Tuning a nanobody against a response regulator

The target was a response regulator transcription factor from the Terrabacteria group, or possibly one domain of it: MSIPQPSLDRAPRPVSPAPLRVIVADAYAATRDVIEQVLAGERRFSVVGTAATLEETLHLLEESEPDILLVDPWLSGPAGLPACLAAKQFRPHLLLVALLPDEREDYRRAAQAVGADAALQKRQIARRLVSTLQDVLRTRRQ

The starting binder was a nanobody of 113 residues: DVQLVESGGGLVQPGGSLRLSCAASESILSFIGMAWYRQGPGEQRELVAVIYINGFTDYADSVKGRFTISRDNAKNMVYLLMSNLRPEDTAVYYCNRLGRTPWGQGTQVTVSS

Here is the predicted structure of the unmutated complex.
């Protein structure tokens, strides 16, 4: 007696790993809300915290083990840039995506200076956030 | 819980200097950053200076050029060297982990002639 051939059915997919843990740091609730809405439809990602200030962001980084930080590097003024560098040193595996108000050269240079793995204009979140995260993950072999 | 104990405050004349100390009950390299805050009479607590785990520092505009934050990782100490003190620097000074509760007792700095 033979067992039915599973080759006529696709092999079962492996169980997906746990969602990547995302922190969203931006002073404006509208930005945080759009990001949460976009990622709610994605099983690969889970927003595990949001922050409106730099201090809240750093507390979340200490208290949790996020995989991804989506951050406005100007959060709480000029201290935001040095804090982003400290965050990557504190969490070396952290993927950092800079949320930029527009695509100007000075903003892109600022994001590169903090060691951001990618940059995303806030007005493009609904259209490009998921693809941006996918591209970052493909570049980083995790 | 981490215990942070402030010391080194006192009465000083305008133009004088003080060095505040903050002793931590565990390694300060376990935190992303350490900061000094102050609260003057009838005022809200404000950030004065911060030092991050990577050694970078930043200061409130009102104290730039006069105050220096530093640390001794081996002793789990954070310091605030205050120079050219002014009456408006009069406050209770607190060492803290970037705004986390609870706050310590602080150390009083009084600048008066």
């Amino acid at each position: 007696m033979s067992i039915p051939q599973p080759s006529l059915d696709r092999a079962p997919r492996p169980v997906s790993p746990a969602p990547l843990r995302v922190i969203v740091a931006d002073a404006y609730a509208a930005t945080r809300d759009v990001i949460e809405q976009v990622l709610a439809g994605e099983r690969r990602f889970s927003v595990v915290g949001t922050a409106a200030t730099l201090e809240e962001t750093l507390h979340l980084l200490e208290e949790s083990e996020p995989d991804i930080l989506l951050v406005d590097p100007w959060l709480s003024g000029p201290a935001g840039l040095p804090a982003c560098l400290a965050a990557k040193q504190f969490r070396p595996h952290l993927l950092l995506v800079a949320l930029l108000p527009d695509e100007r050269e000075d903003y892109r240079r600022a994001a590169q200076a903090v060691g951001a793995d990618a940059a995303l204009q806030k007005r493009q979140i609904a259209r490009r956030l998921v693809s941006t995260l996918q591209d970052v993950l493909r570049t980083r072999r995790q | 819980d981490v215990q942070l104990v402030e010391s080194g405050g006192g009465l000083v004349q305008p133009g004088g200097s003080l060095r505040l100390s903050c002793a931590a009950s565990e390694s300060i390299l376990s935190f992303i950053g350490m900061a000094w805050y102050r609260q003057g009479p009838g005022e809200q607590r404000e950030l004065v200076a911060v030092i991050y785990i990577n050694g970078f520092t930043d200061y409130a505009d009102s104290v730039k050029g006069r105050f220096t934050i530093s640390r001794d990782n081996a002793k789990n100490m954070v310091y605030l060297l205050m120079s050219n003190l002014r009456p408006e620097d009069t406050a209770v000074y607190y060492c803290n982990r970037l705004g986390r509760t609870p706050w310590g007792q602080g150390t009083q700095v009084t600048v008066s002639s």

Residues are numbered sequentially along each chain, without an antibody numbering scheme. Every structure and binding outcome described here was computed rather than measured.

The site lay on helices of the target. One stretch presented the acids E55, E62 and E63 alongside L58, H59 and L61, while another, from A79 to F90, was largely nonpolar. The binder's CDR1 placed I32 between them, and its CDR2 laid Y52, N54 and F56 along the nonpolar stretch. From CDR3, R97 and R100 formed salt bridges to the acids and L98 rested on target L58. Framework residue Y37 hydrogen-bonded to target E55.

In simulations of the complex, the Y52->M/I53->P/R100->K mutant was predicted to bind less favorably than the starting design, the initial running best. It could not be placed reliably on the target. In CDR2, the mutations removed the ring lying against target A83 and A86 and constrained the neighboring backbone with proline. In CDR3, lysine kept the charge but lost the broad guanidinium group that had bridged target E62 and E63. Any of these could have been responsible.

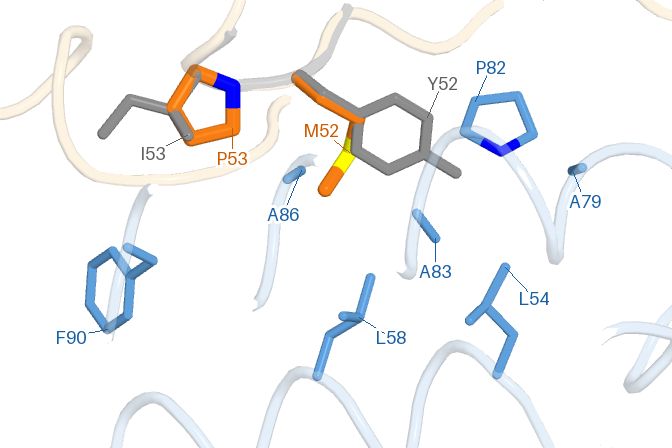
Y52->M and I53->P laid onto the earlier pose near target P82, A83, A86 and F90, with old side chains gray, new ones orange and target residues blue. Only one of the repeated predictions is pictured each time, with dashes for its possible hydrogen bonds; some don't hold up in repeat predictions, and the text doesn't count them.

I32->L was predicted to be unfavorable for binding. The isoleucine had nestled against target L58, L61, E62 and F90, its backbone hydrogen-bonded to E62. Leucine is equally large but branches farther from the backbone. The mutant had no dependable pose, so contacts could not explain the loss.

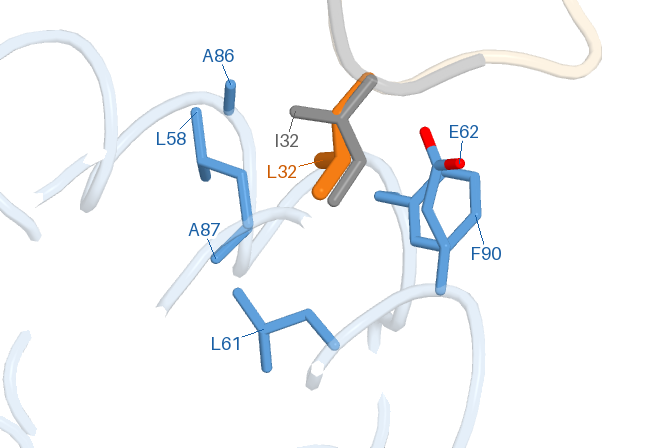
I32->L beside target L58, L61, E62 and F90.

Under I32->L/L98->G/G99->V, predicted affinity went down, and the pose was again uncertain. Besides repeating the CDR1 change, this mutant stripped away the CDR3 side chain covering target L58 and put a branched one where glycine had skimmed target E55 and H59. Their separate effects were unknown.

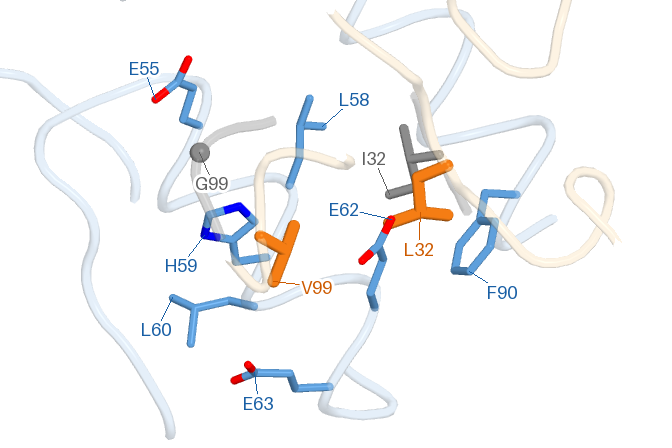
I32->L and G99->V laid onto the earlier pose near target E55, L58, H59 and E62.

The takeaway for N54->A was that modelled binding deteriorated. This CDR2 asparagine had leaned on target A86 and Q89. Alanine has less reach and no amide, which may have mattered, although no trustworthy complex emerged to show it.

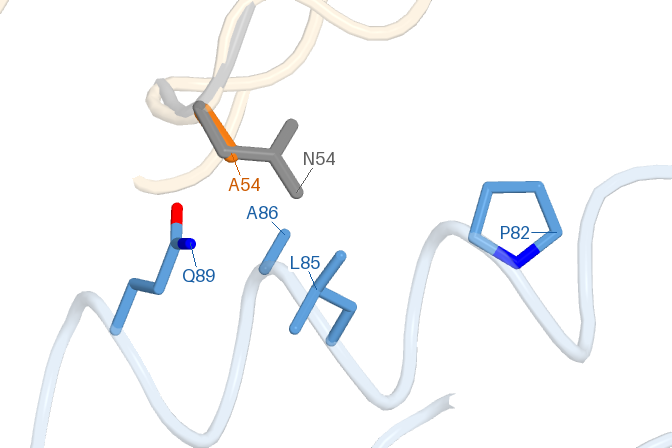
N54->A near target A86 and Q89.

The D58->S mutant was predicted to bind more strongly and became the running best. Both side chains at this CDR2 position only grazed target A79, so the contacts left the gain unexplained. Removing a negative charge near an acid-rich site may have helped.

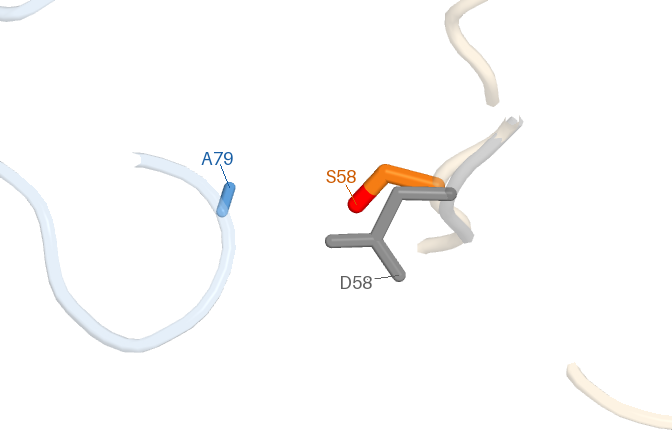
D58->S next to target A79.

The computed verdict on I32->L/G33->S/L98->P was improved binding, and all three mutations were carried forward. Binder L32 kept the isoleucine's contacts and added target A86, while S33 brushed target L58. In CDR3, P98 gave up a backbone hydrogen bond to target H59, as expected of a residue with no amide hydrogen, but lay against both E55 and L58. Binder Y37 also gained packing on target E55, and Y52 on target L58. Since I32->L had lost alone, its value apparently depended on its surroundings.

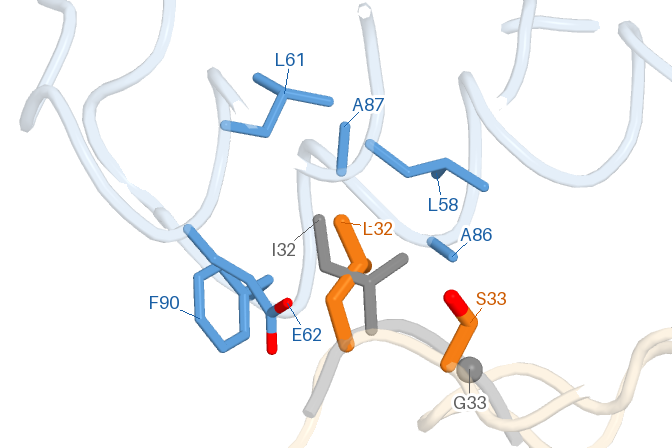
I32->L and G33->S near target L58, L61, E62, A86 and F90.

In simulations, the G99->A mutant was predicted to bind less favorably than the running best. The added methyl group in CDR3 turned a glancing approach to target E55 and H59 into packing. More contact did not bring a better outcome here, and the cause of the loss was not evident.

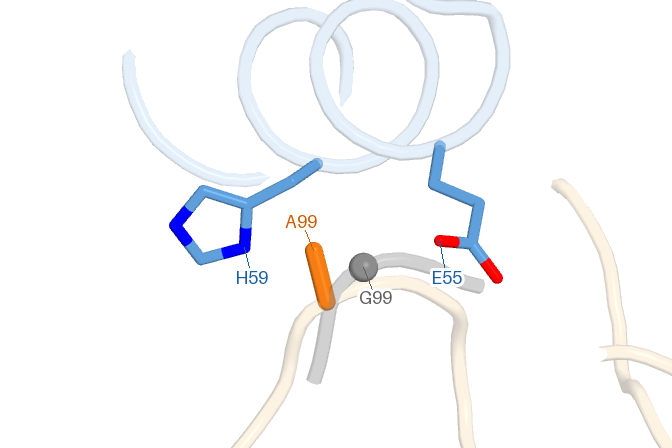
G99->A beside target E55 and H59.

F56->G was predicted to be favorable for binding and was kept. The CDR2 ring had rested on target P82 and L85, whereas glycine made no lasting contact. However, binder S58 gained a hydrogen bond to the backbone of target A79. Losing the bulky ring may have let the loop settle into that interaction.

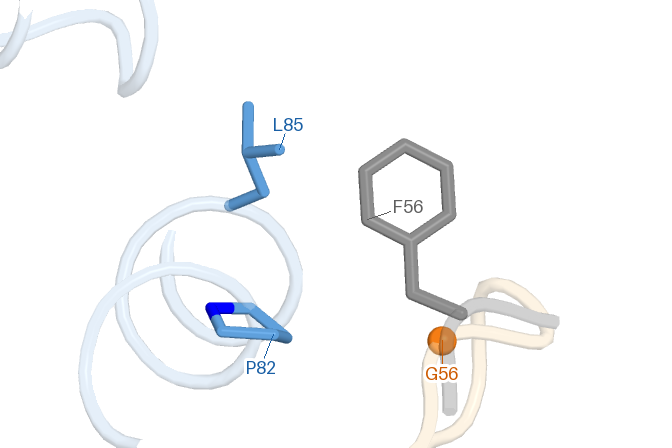
F56->G near target P82 and L85.

Under F31->Y, predicted affinity fell sharply, and the binder could no longer be positioned with confidence. This CDR1 phenylalanine had made only slight contact with target E62 and F90, too little to explain the result. Perhaps the extra hydroxyl disturbed the loop supporting binder L32.

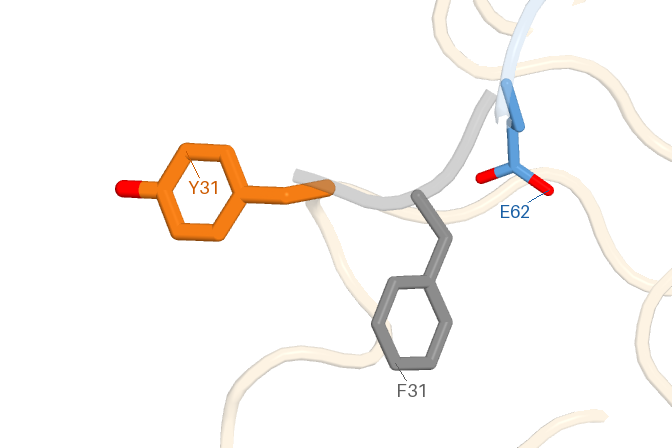
F31->Y laid onto the earlier pose near target E62.

For L29->S/I53->S/G99->A, the takeaway was that modelled binding improved, giving a new running best. Position 29 in CDR1 had no persistent target contact before or after. In CDR2, S53 drew back from target F90, against which isoleucine had packed, and neighboring N54 gained a hydrogen bond to target Q89. Binder A99 packed on target E55 and H59, replacing glycine's backbone hydrogen bond to H59. Alanine there had lost in an earlier background, and no single mutation could be credited with this gain.

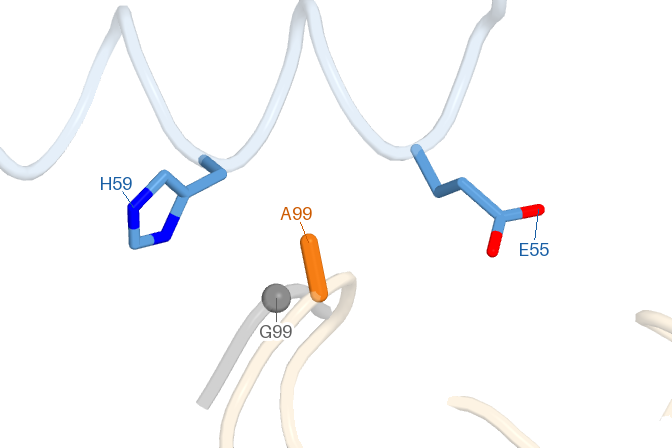
G99->A against target E55 and H59.

The L32->I mutant was predicted to bind less strongly than the running best. This reversion kept the contacts with target L58, L61, E62 and F90 but exchanged A86 for A87. It isolated a preference for leucine in this background, opposite to that in the starting design, suggesting that the better shape depended on how the surrounding residues sat.

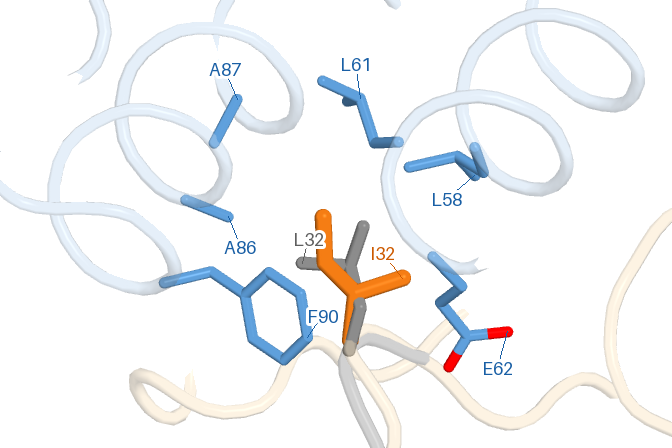
L32->I among target L58, L61, E62, A86, A87 and F90.

The computed verdict on R100->Y was essentially unchanged binding, and arginine stayed. Tyrosine gave up the salt bridges to target E62 and E63 and a hydrogen bond to H59. It still packed on H59 and E63 and hydrogen-bonded to E63, while the backbone of binder A99 bonded to H59. These interactions apparently compensated for the lost charge.

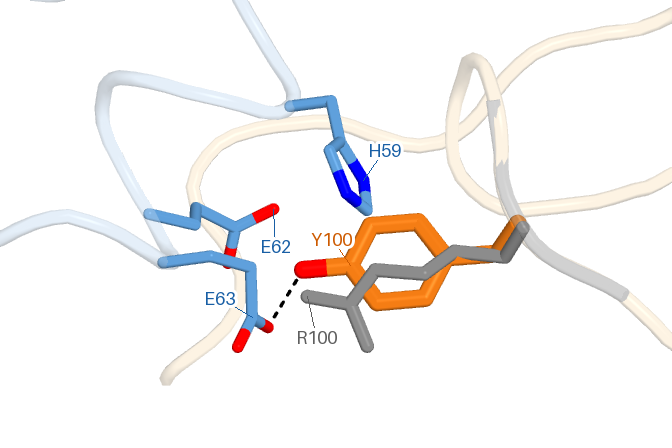
R100->Y near target H59, E62 and E63.

In simulations, the L32->M/N54->D/R97->I mutant was predicted to bind far less favorably than the running best, and no credible arrangement was found. Methionine replaced the branched leucine between the helices with a more flexible chain. Aspartate brought negative charge beside target A86 and Q89, and isoleucine removed a salt bridge to target E62. Each was a plausible cost, but none was tested alone.

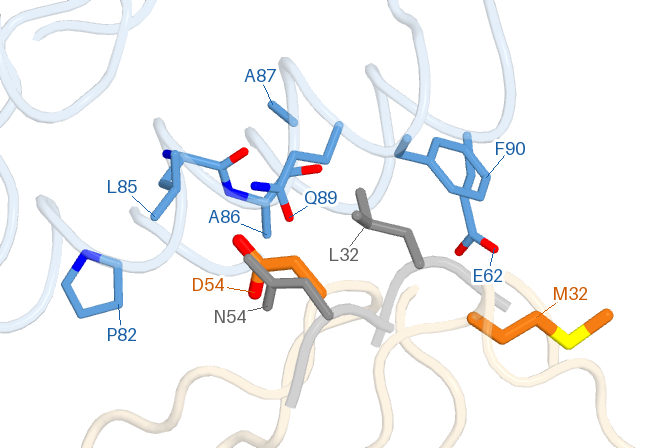
L32->M and N54->D laid onto the earlier pose near target E62, A86, Q89 and F90.

Y52->L was predicted to be unfavorable for binding. Leucine reached the same target residues as tyrosine: L58, P82, A83 and A86. Yet binder N54 lost its hold on target Q89, and S58 its hydrogen bond to A79. New hydrogen bonds, from binder N54 to the backbone of target P82 and from the P98 backbone to target H59, did not make up the difference. The ring may have helped hold CDR2 in register.

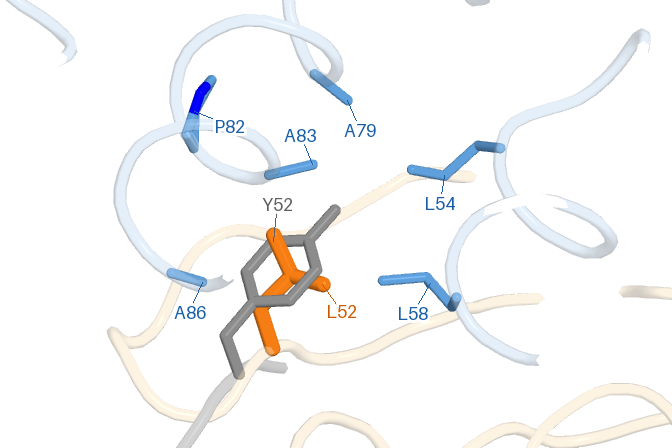
Y52->L near target L58, P82, A83 and A86.

Under S30->T/N54->I/Y59->R, predicted affinity dropped steeply. Binder position 30 in CDR1 remained marginal near target F90, as did position 59 in CDR2 near target A79. The clearest change was that binder I54 packed on target L85, A86 and Q89 but could not hydrogen-bond to Q89. That loss was a likely contributor, though the other mutations could not be excluded.

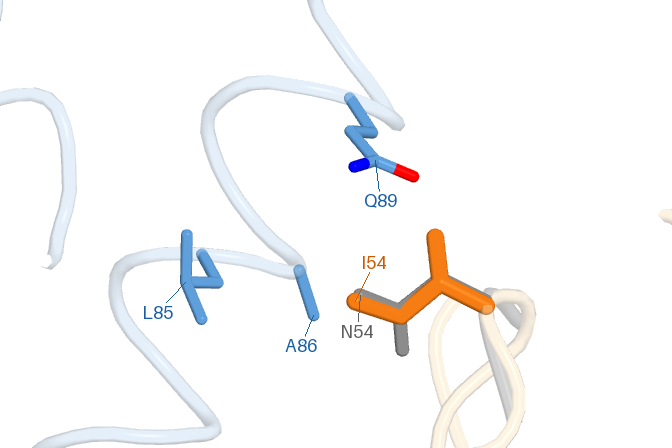
N54->I beside target L85, A86 and Q89.

The best design overall therefore carried L29->S/I32->L/G33->S/I53->S/F56->G/D58->S/L98->P/G99->A. It had a confidently modelled interface and was predicted to bind far better than the start. Its sequence was: DVQLVESGGGLVQPGGSLRLSCAASESISSFLSMAWYRQGPGEQRELVAVIYSNGGTSYADSVKGRFTISRDNAKNMVYLLMSNLRPEDTAVYYCNRPARTPWGQGTQVTVSS

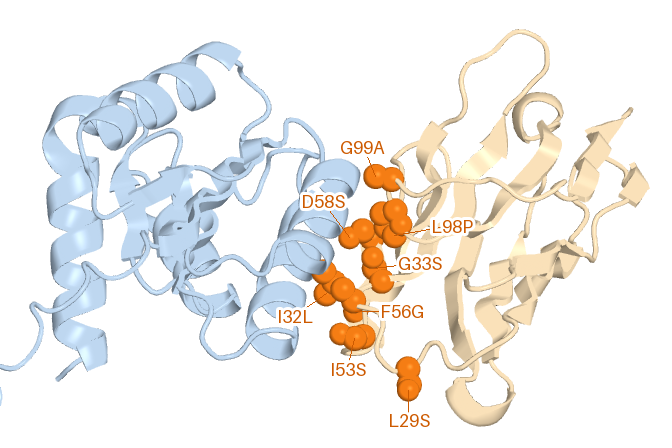
The final complex, with the target pale blue, the binder pale orange and side chains differing from the start shown as orange spheres.

The predictions favored a nonpolar center bordered by polar contacts. In the final background, binder position 32 needed leucine rather than isoleucine against target L58, L61, A86 and F90, with aromatic Y52 covering the adjoining surface. CDR2 did best with an amide at 54 for target Q89, glycine at 56, and serine at 58 for the backbone of target A79. Along the acidic stretch, binder Y37, P98 and A99 packed around target E55, and R97 paired with E62. Position 100 accepted arginine or tyrosine against target H59 and E63.

The changes to avoid were tyrosine at binder position 31, replacement of Y52 or N54, and a return to phenylalanine at 56 or aspartate at 58. Extra contact alone was a poor guide, and leucine at 32 and alanine at 99 were favored only in the company of other mutations.